# Mutating a nanobody against a Rhodobacterales NUDIX protein

The target was a NUDIX domain-containing protein from Rhodobacterales, or possibly one domain of it: MIYKACPVALHPDGAPRRVPVFEHPLAGLQLVKGTVRAGEDPTRAAARELFEESGLETRAAIPLGQSDGIVAGERWHFALCRIAPPVRERWQHHCADDGGHLFKFHWIALDEPSDLPAPFDAALAQMRALL

The starting binder was a 124-residue nanobody: QVQLVESGGGLVQPGGSLRLSCAASGFTISPSIMGWFRQDPGKEREFVAALIWRPDNTAYADSVKGRFTISRDNAKNTLYLQMNNPKPEDTAVYYCARFDLGGYDEDNLDDFYWGQGTQVTVSS

The two are predicted to dock like this:
Amino acid sequence: MIYKACPVALHPDGAPRRVPVFEHPLAGLQLVKGTVRAGEDPTRAAARELFEESGLETRAAIPLGQSDGIVAGERWHFALCRIAPPVRERWQHHCADDGGHLFKFHWIALDEPSDLPAPFDAALAQMRALL
Amino acid sequence: QVQLVESGGGLVQPGGSLRLSCAASGFTISPSIMGWFRQDPGKEREFVAALIWRPDNTAYADSVKGRFTISRDNAKNTLYLQMNNPKPEDTAVYYCARFDLGGYDEDNLDDFYWGQGTQVTVSS
């Protein structure tokens, strides 16, 4: 069983509820997620992955729940991450963990259809179910 | 001005019970994401329990699940933490927190709207 952490970072405006997505230069549109390290708390892992991939800093986080239905053989932990200001509508972040890729971020409406491919469309649906 | 005031802490024996209260002013708690956190000396605050938008959407830390219950009283604008069967490991300062943002004013984004905390001591 591989353990993944998926941060749910809500835009502070709150209406509509929005979450960050990024364009990976090679893989296209994605949600932030990453592997939970051995012995690591999954909620802390969600905040860590959010920072590493997006630069967004987490003030506090709440566990939301988990799903085995996103990717076969994986358990995804979702955590609500309250992010620190300032909040930009679009930004770029250099992710060192992925060999130095530049990720281009923007916000999408949580409750509306998206262009996210599998498995991220299923992850977004799970975020809706947990909130 | 948003304010959270915790109360109800004190000394409790293992296996007893204690109810913490968090009185909120400056916002309405019913549509908010509210939580309880606790802090051991020298450590970061850790998550205990949350109410997430709807009454049936609650979350608990594994260490308290089945023993603690989060609830609210909308008429009193008050959040509760019912602590049943406390253990010495539950000794901490308990903080109430508002987790969603409190409206339009971006100057308040840095504050989680923490209360001052209330000490719970579970005798060994």

The site lay across target strands carrying the nonpolar Ile62, Pro63, Leu64 and Leu80, together with Arg59 and Arg82. Nearby were the target's loop residues Pro12 and Pro85 and its C-terminus, Leu131. The nanobody initially covered the strands with framework Phe47 and side chains from all three CDR loops.

Residues are numbered sequentially along each chain, not by an antibody scheme. Every structure and binding outcome described here was computed, and none was measured. Each candidate was made from the parent sequence, meaning the best design at that point, and compared with it.

## The target's strands and the Pro85 loop

The first candidate combined I52Y in CDR2 with G102R and L109G in CDR3. Ile52 had rested on target Leu64 and Leu109 on target Pro85, while Gly102 had no steady partner. This candidate was predicted to bind far more weakly. It could not be placed reliably on the target, so no contacts showed which mutation was responsible.

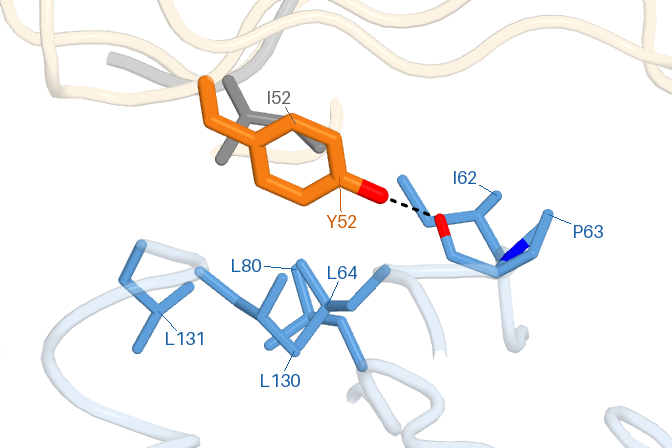
I52Y near target Ile62, Leu64 and Leu80, with the old side chain in gray, the new one in orange and target residues in blue. In every panel, a dashed line is a polar contact in that particular model; some don't hold up in repeat predictions, and the text doesn't count them.

W53T replaced a CDR2 tryptophan that had no consistent contact with the target. The mutation was predicted to weaken binding. Thr53 only grazed target Leu131, and binder Leu101 lost its packing against target Pro12, so the large ring may have helped position the nanobody indirectly.

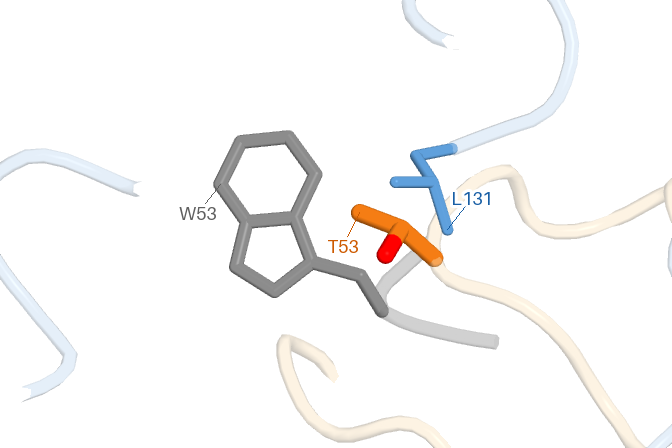
W53T beside target Leu131.

I33Q, N57Q and L109I changed one residue in each CDR. Ile33 had lain against target Leu80, Asn57 had brushed target Leu130 and Leu131, and Leu109 had met target Pro85. Much weaker binding was predicted, with no dependable pose. A polar glutamine may have suited the target's Leu80 poorly, but its effect could not be separated from the others.

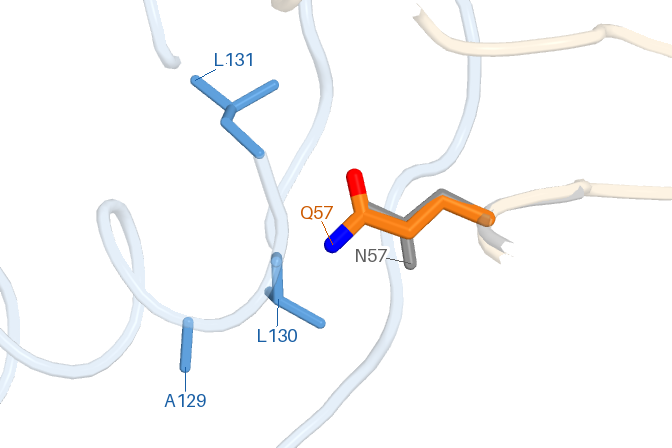
N57Q near target Ala129, Leu130 and Leu131, with the variant laid onto the parent's pose.

## CDR3 and the target's arginines

Next came L109D, F112N and Y113N, all in CDR3. Leu109 had contacted target Pro85, Phe112 had covered target Arg59, Ala60 and Arg82, and Tyr113 had just reached that same Arg82. The candidate was predicted to bind about as tightly as the parent sequence and was not kept. Asp109 and Asn112 had no steady contacts, while Asn113 settled against target Arg82. The two hydrophobic side chains seemed dispensable here, although the new contact could have offset a loss.

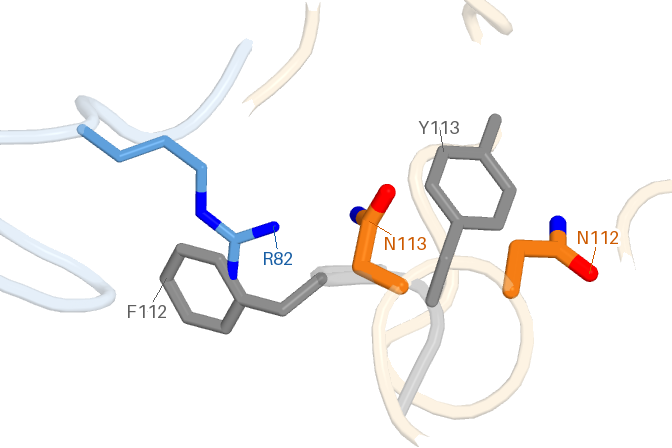
F112N and Y113N beside target Arg82, with the old binder laid onto the new pose.

Another CDR3 candidate carried R98E, D110Q and F112Q. Arg98 had made a backbone hydrogen bond to target Arg82, Asp110 had formed a salt bridge with target Arg59 and touched Pro85, and Phe112 had lain over target Arg59, Ala60 and Arg82. Together the mutations were predicted to weaken binding. Glu98 and Gln110 made only glancing contact with the arginines, Gln112 had no steady partner, and binder Phe99 and Leu101 lost some packing. Neutral glutamine cannot replace a salt bridge, which plausibly accounted for part of the cost.

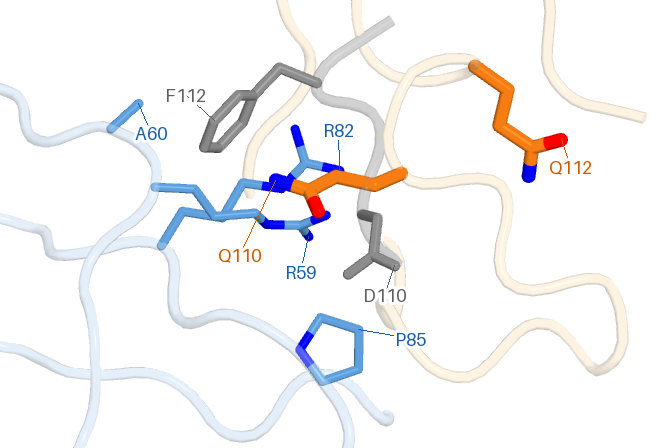
D110Q and F112Q with target Arg59, Ala60, Arg82 and Pro85.

## CDR2 and the target's C-terminus

I52Y was then paired with D100K and G103E in CDR3. Ile52 had packed against target Leu64, whereas neither Asp100 nor Gly103 had held a steady contact. This candidate was predicted to bind more tightly and became the parent sequence.

The pose shifted. Tyr52 spread over target Ile62, Leu64, Leu80 and Leu131 and hydrogen-bonded to the backbone of target Pro63. Lys100 and Glu103 both made backbone hydrogen bonds to target Arg82, although the lysine brought a like charge close to it. Binder Arg54, Asn57 and Leu101 gained contacts, while binder Ile33 and Ala50 lost their packing. Tyrosine offers a broad ring and a polar tip, a plausible match for a nonpolar patch with accessible backbone. Still, the gain belonged to the combination, since I52Y had also been in the first candidate.

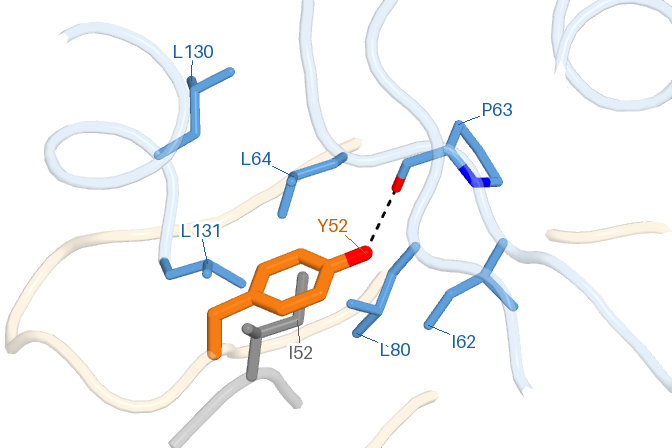
I52Y among target Ile62, Pro63, Leu64, Leu80 and Leu131.

W53T and R54S shortened two neighbouring CDR2 side chains. In the shifted pose, Trp53 had touched target Leu10, Arg17 and Leu131, Arg54 had leaned on Leu131, and both had formed backbone-to-backbone hydrogen bonds with that leucine. The pair was predicted to strengthen binding and was carried forward.

Both backbone bonds survived, and Thr53 and Ser54 added hydrogen bonds to the backbones of target Leu131 and Ala129, respectively. Binder Ala59 gained packing on target Pro63, though binder Asn57 and Tyr104 each lost a hydrogen bond. Small hydroxyl side chains probably suited the exposed backbone where the target's helix ended. W53T alone had been unfavourable earlier, so its effect apparently depended on the pose or on its neighbour.

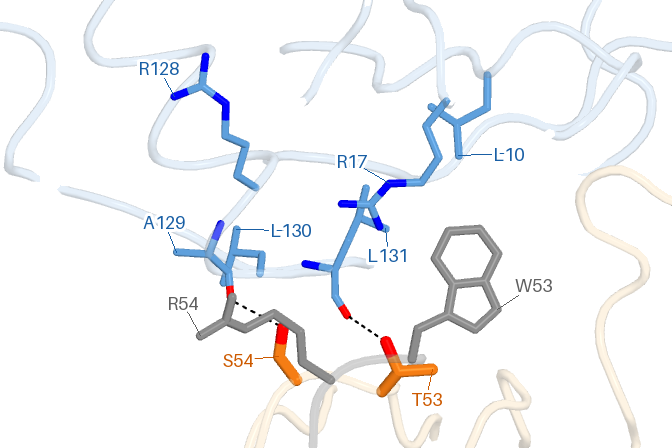
W53T and R54S with target Leu10, Arg17 and Arg128 through Leu131.

## CDR3 from the rim to the centre

Y104N exchanged a CDR3 tyrosine that had rested on target Pro85. Predicted binding was essentially unchanged, and the parent sequence stayed as it was. Asn104 still reached the proline, suggesting that this contact did not require an aromatic ring.

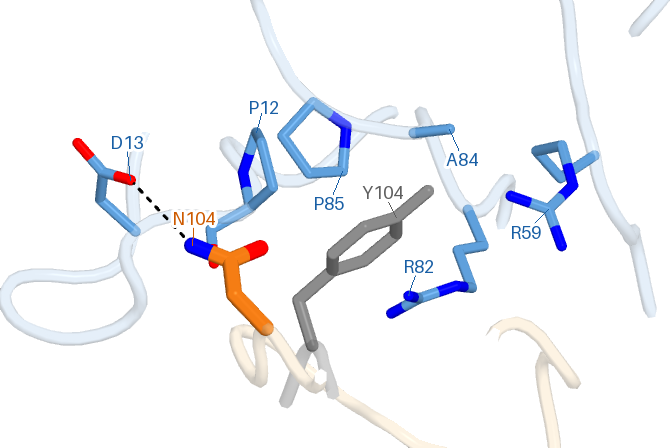
Y104N near target Pro12, Arg82, Ala84 and Pro85.

F99I altered the CDR3 residue that had sat among target Ala60, Ile62, Leu80 and Arg82. The nanobody was predicted to bind far more weakly, and no reliable pose emerged. Because isoleucine is also hydrophobic, this single mutation pointed to shape. A shorter, branched side chain probably could not span the surface covered by the flat ring.

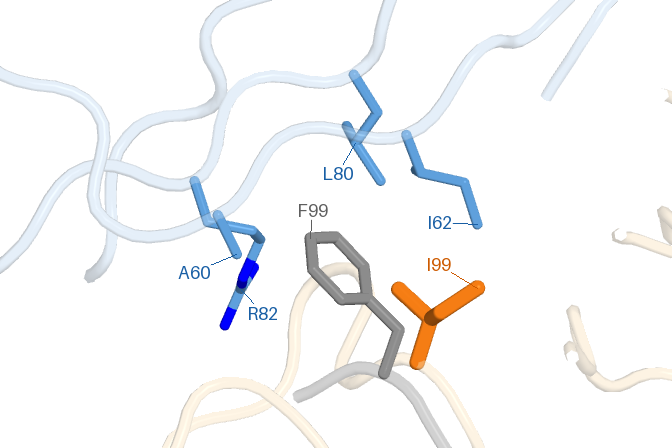
F99I among target Ala60, Ile62, Leu80 and Arg82.

K100R and F112D followed in the same loop. Lys100 had made a backbone hydrogen bond to target Arg82, and Phe112 by now lay on target Ala60 and Ile62. These mutations were predicted to weaken binding greatly, leaving the nanobody's placement uncertain. A carboxylate beside nonpolar residues could have been costly, as could a bulkier cation near the target's arginine, but neither was tested alone.

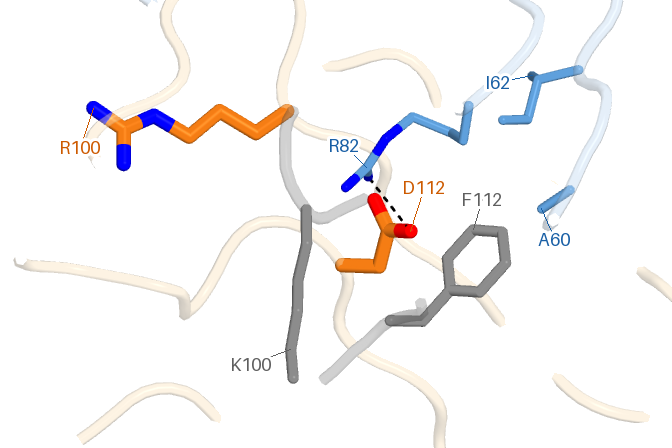
F112D and K100R with target Ala60, Ile62 and Arg82.

## Around target Leu64 and the helix end

The next candidate combined Y52F and S54D in CDR2 with Y104W in CDR3. Tyr52 had covered target Ile62, Leu64 and Leu80 and bonded to the Pro63 backbone. Ser54 had hydrogen-bonded to target Ala129 and Leu131, and Tyr104 had touched target Pro85. The result was predicted to bind much more weakly.

Phe52 kept target Ile62 and Leu64 but lost Leu80 and the hydrogen bond, and Asp54 scarcely reached target Leu131. Trp104 spread widely over the target's Pro85 loop and its surroundings. The lost CDR2 interactions likely outweighed that extra packing, though the tryptophan could itself have been unfavourable.

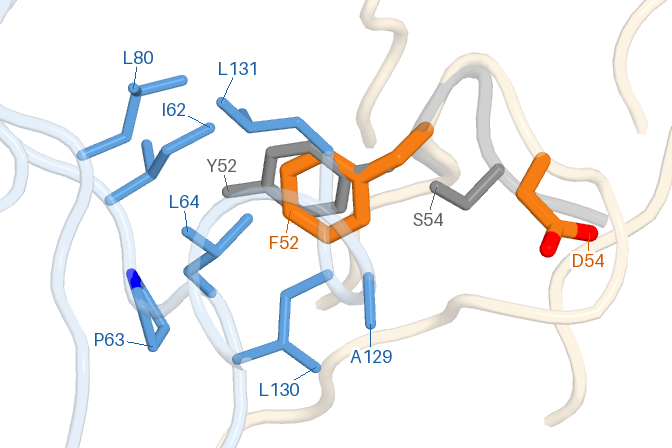
Y52F and S54D with target Ile62, Pro63, Leu64, Leu80, Ala129 and Leu131.

T58A trimmed a CDR2 threonine with no steady target contact. It was predicted to strengthen binding and joined the parent sequence. Ala58 had no steady contact either, but binder Tyr104, over in CDR3, gained packing on target Pro12 and Ile83 and a hydrogen bond to the Ile83 backbone. Local contacts did not explain the gain, which may have reflected a small change in how the nanobody sat.

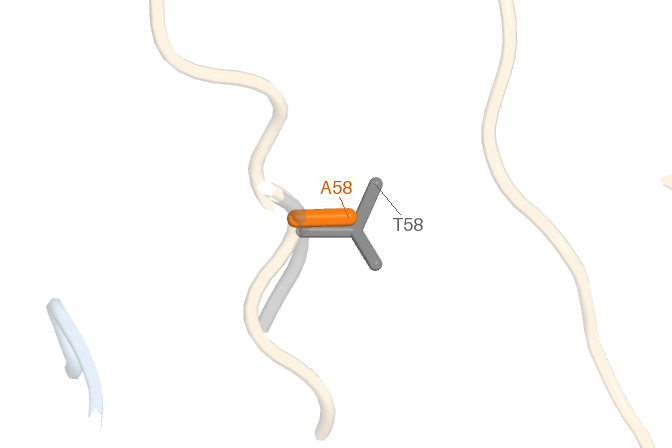
T58A, with no target residue close enough to be drawn.

S54T, N57S and A59H were made together in CDR2. Ser54 had paired backbone to backbone with target Leu131, Asn57 had hydrogen-bonded to the backbones of target Leu64 and Leu130, and Ala59 had fitted against target Pro63 and Leu64. Binding was predicted to weaken sharply, and no trustworthy pose was found. Serine may have been too short to bridge strand and helix as the asparagine had, or the other two residues too bulky for their places.

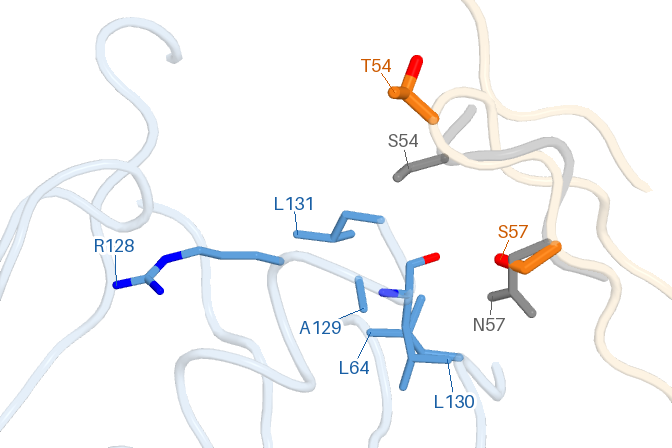
S54T and N57S near target Leu64 and Arg128 through Leu131, with the variant laid onto the parent's pose.

N57D came with L109Y in CDR3. Asn57 had linked target Leu64 and Leu130, while Leu109 now made a backbone hydrogen bond to target Arg59. The candidate was predicted to bind far more weakly and had no well-defined pose. Aspartate is about the size of asparagine, but its charged side chain cannot donate hydrogen bonds to backbone carbonyls. That offered a reasonable explanation, although the tyrosine may have contributed.

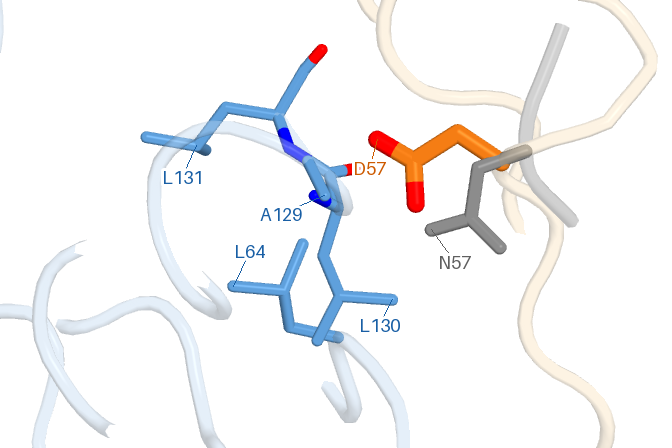
N57D near target Leu64 and Ala129 through Leu131, with the variant laid onto the parent's pose.

S54D was next combined with G102I in CDR3. Ser54 had shared its backbone hydrogen bond with target Leu131, and Gly102 had lightly touched target Pro12. Much weaker binding was predicted, without a reliable model of the complex. Both candidates containing Asp54 had fared badly, consistent with a negative charge being unwelcome near the target's C-terminus. Neither isolated it, however, and replacing glycine could also have strained CDR3.

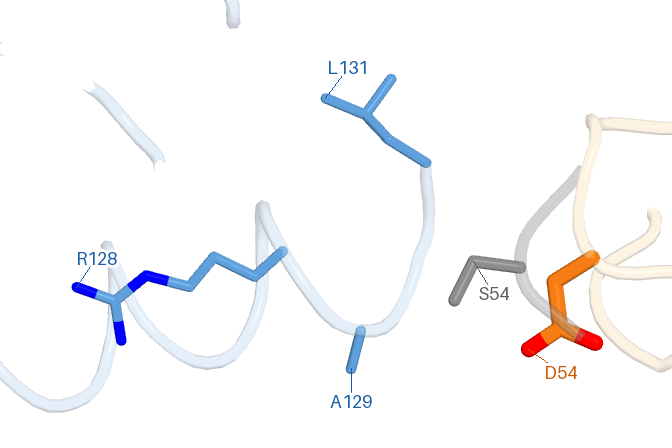
S54D near target Arg128, Ala129 and Leu131, with the variant laid onto the parent's pose.

A59Y and E103Y put a tyrosine into each of CDR2 and CDR3. Ala59 had sat against target Pro63 and Leu64, and Glu103 had made a backbone hydrogen bond to target Arg82. The pair was predicted to weaken binding severely, and the pose became uncertain. As with histidine earlier, a ring at binder position 59 may have crowded the target strand, though other mutations were present both times.

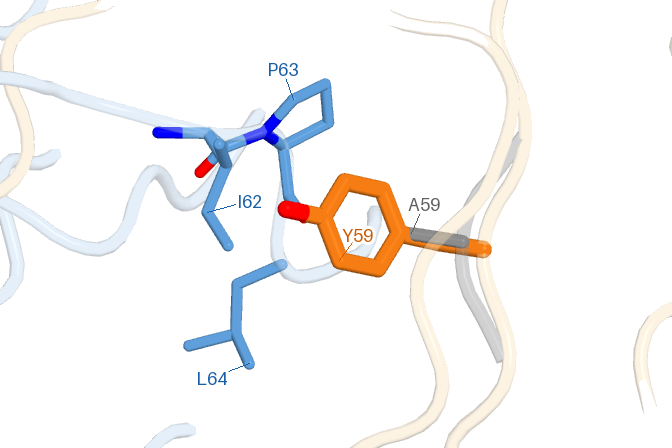
A59Y beside target Ile62, Pro63 and Leu64, with the variant laid onto the parent's pose.

## The patch facing binder position 52

Y52T alone replaced the tyrosine that had contacted target Ile62, Leu64, Leu80 and Leu131 and bonded to the Pro63 backbone. This candidate was predicted to bind more weakly. Thr52 gave up the strand contacts, instead touching target Leu130 and Leu131 and hydrogen-bonding to the Leu130 backbone. Those interactions probably made up for only part of what the tyrosine had supplied.

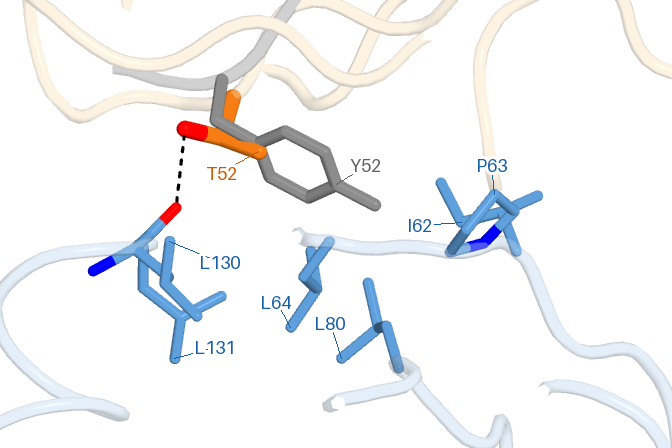
Y52T with target Ile62, Pro63, Leu64, Leu80, Leu130 and Leu131.

Y52L put leucine in place of the same tyrosine, with its nonpolar contacts and its bond to target Pro63. The mutation was predicted to weaken binding greatly. Leu52 packed only against target Leu64, and binder Ala59 and Tyr104 lost contact with target Pro63 and Ala84, respectively. Hydrophobicity alone seemed insufficient, as leucine lacked both the reach of tyrosine and the hydroxyl that even threonine offered.

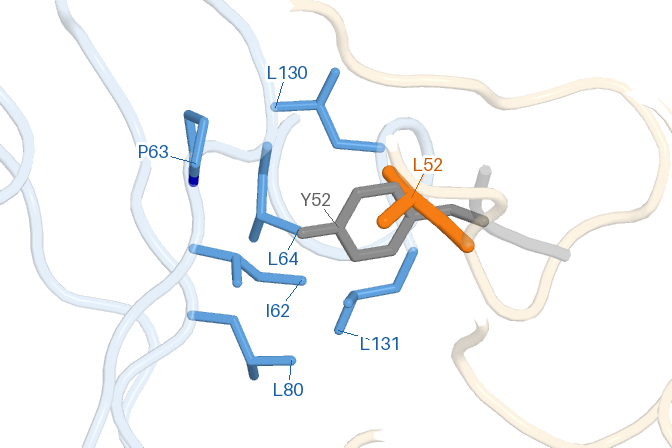
Y52L with target Ile62, Pro63, Leu64, Leu80, Leu130 and Leu131.

## The whole interface

The best design carried I52Y, W53T, R54S, T58A, D100K and G103E. It was predicted to bind far more tightly than the starting nanobody, and its interface was modelled with confidence.

Its sequence was: QVQLVESGGGLVQPGGSLRLSCAASGFTISPSIMGWFRQDPGKEREFVAALYTSPDNAAYADSVKGRFTISRDNAKNTLYLQMNNPKPEDTAVYYCARFKLGEYDEDNLDDFYWGQGTQVTVSS

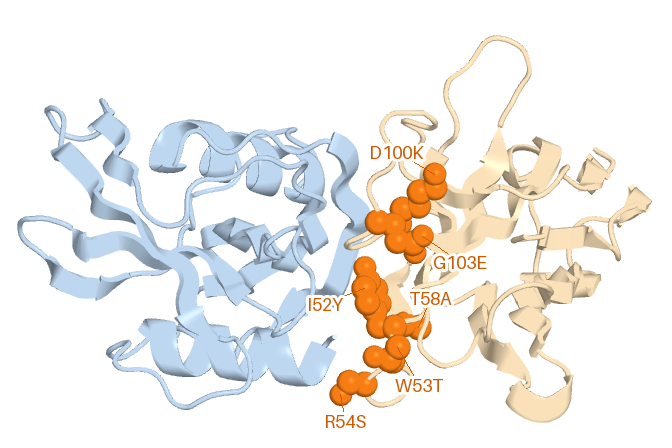
The final complex, with the target in pale blue, the binder in pale orange and the side chains that differ from the start as orange spheres.

The predictions favoured a binder that covered the target's nonpolar strands with aromatic rings and hydrogen-bonded to the backbone around them. The clearest evidence, from single mutations, supported tyrosine at binder position 52 and phenylalanine at 99, both lying on target Ile62 and Leu80, with binder Phe47 alongside. Alanine was also preferred to threonine at 58, apparently indirectly.

Evidence from combined mutations favoured small, neutral hydrogen-bonding residues facing the target's C-terminus, namely Thr53, Ser54 and Asn57, with a compact Ala59 against the strand. In CDR3, Lys100 and Glu103 held target Arg82 through backbone hydrogen bonds, and Asp111, which was never mutated, formed salt bridges with target Arg59 and Arg82. Binder position 104 tolerated asparagine when tested.

The predictions argued against smaller nonaromatic residues at binder positions 52 and 99. More tentatively, they disfavoured losing the hydroxyl at 52, placing aspartate at 54, 57 or 112, and adding a bulky ring at 59.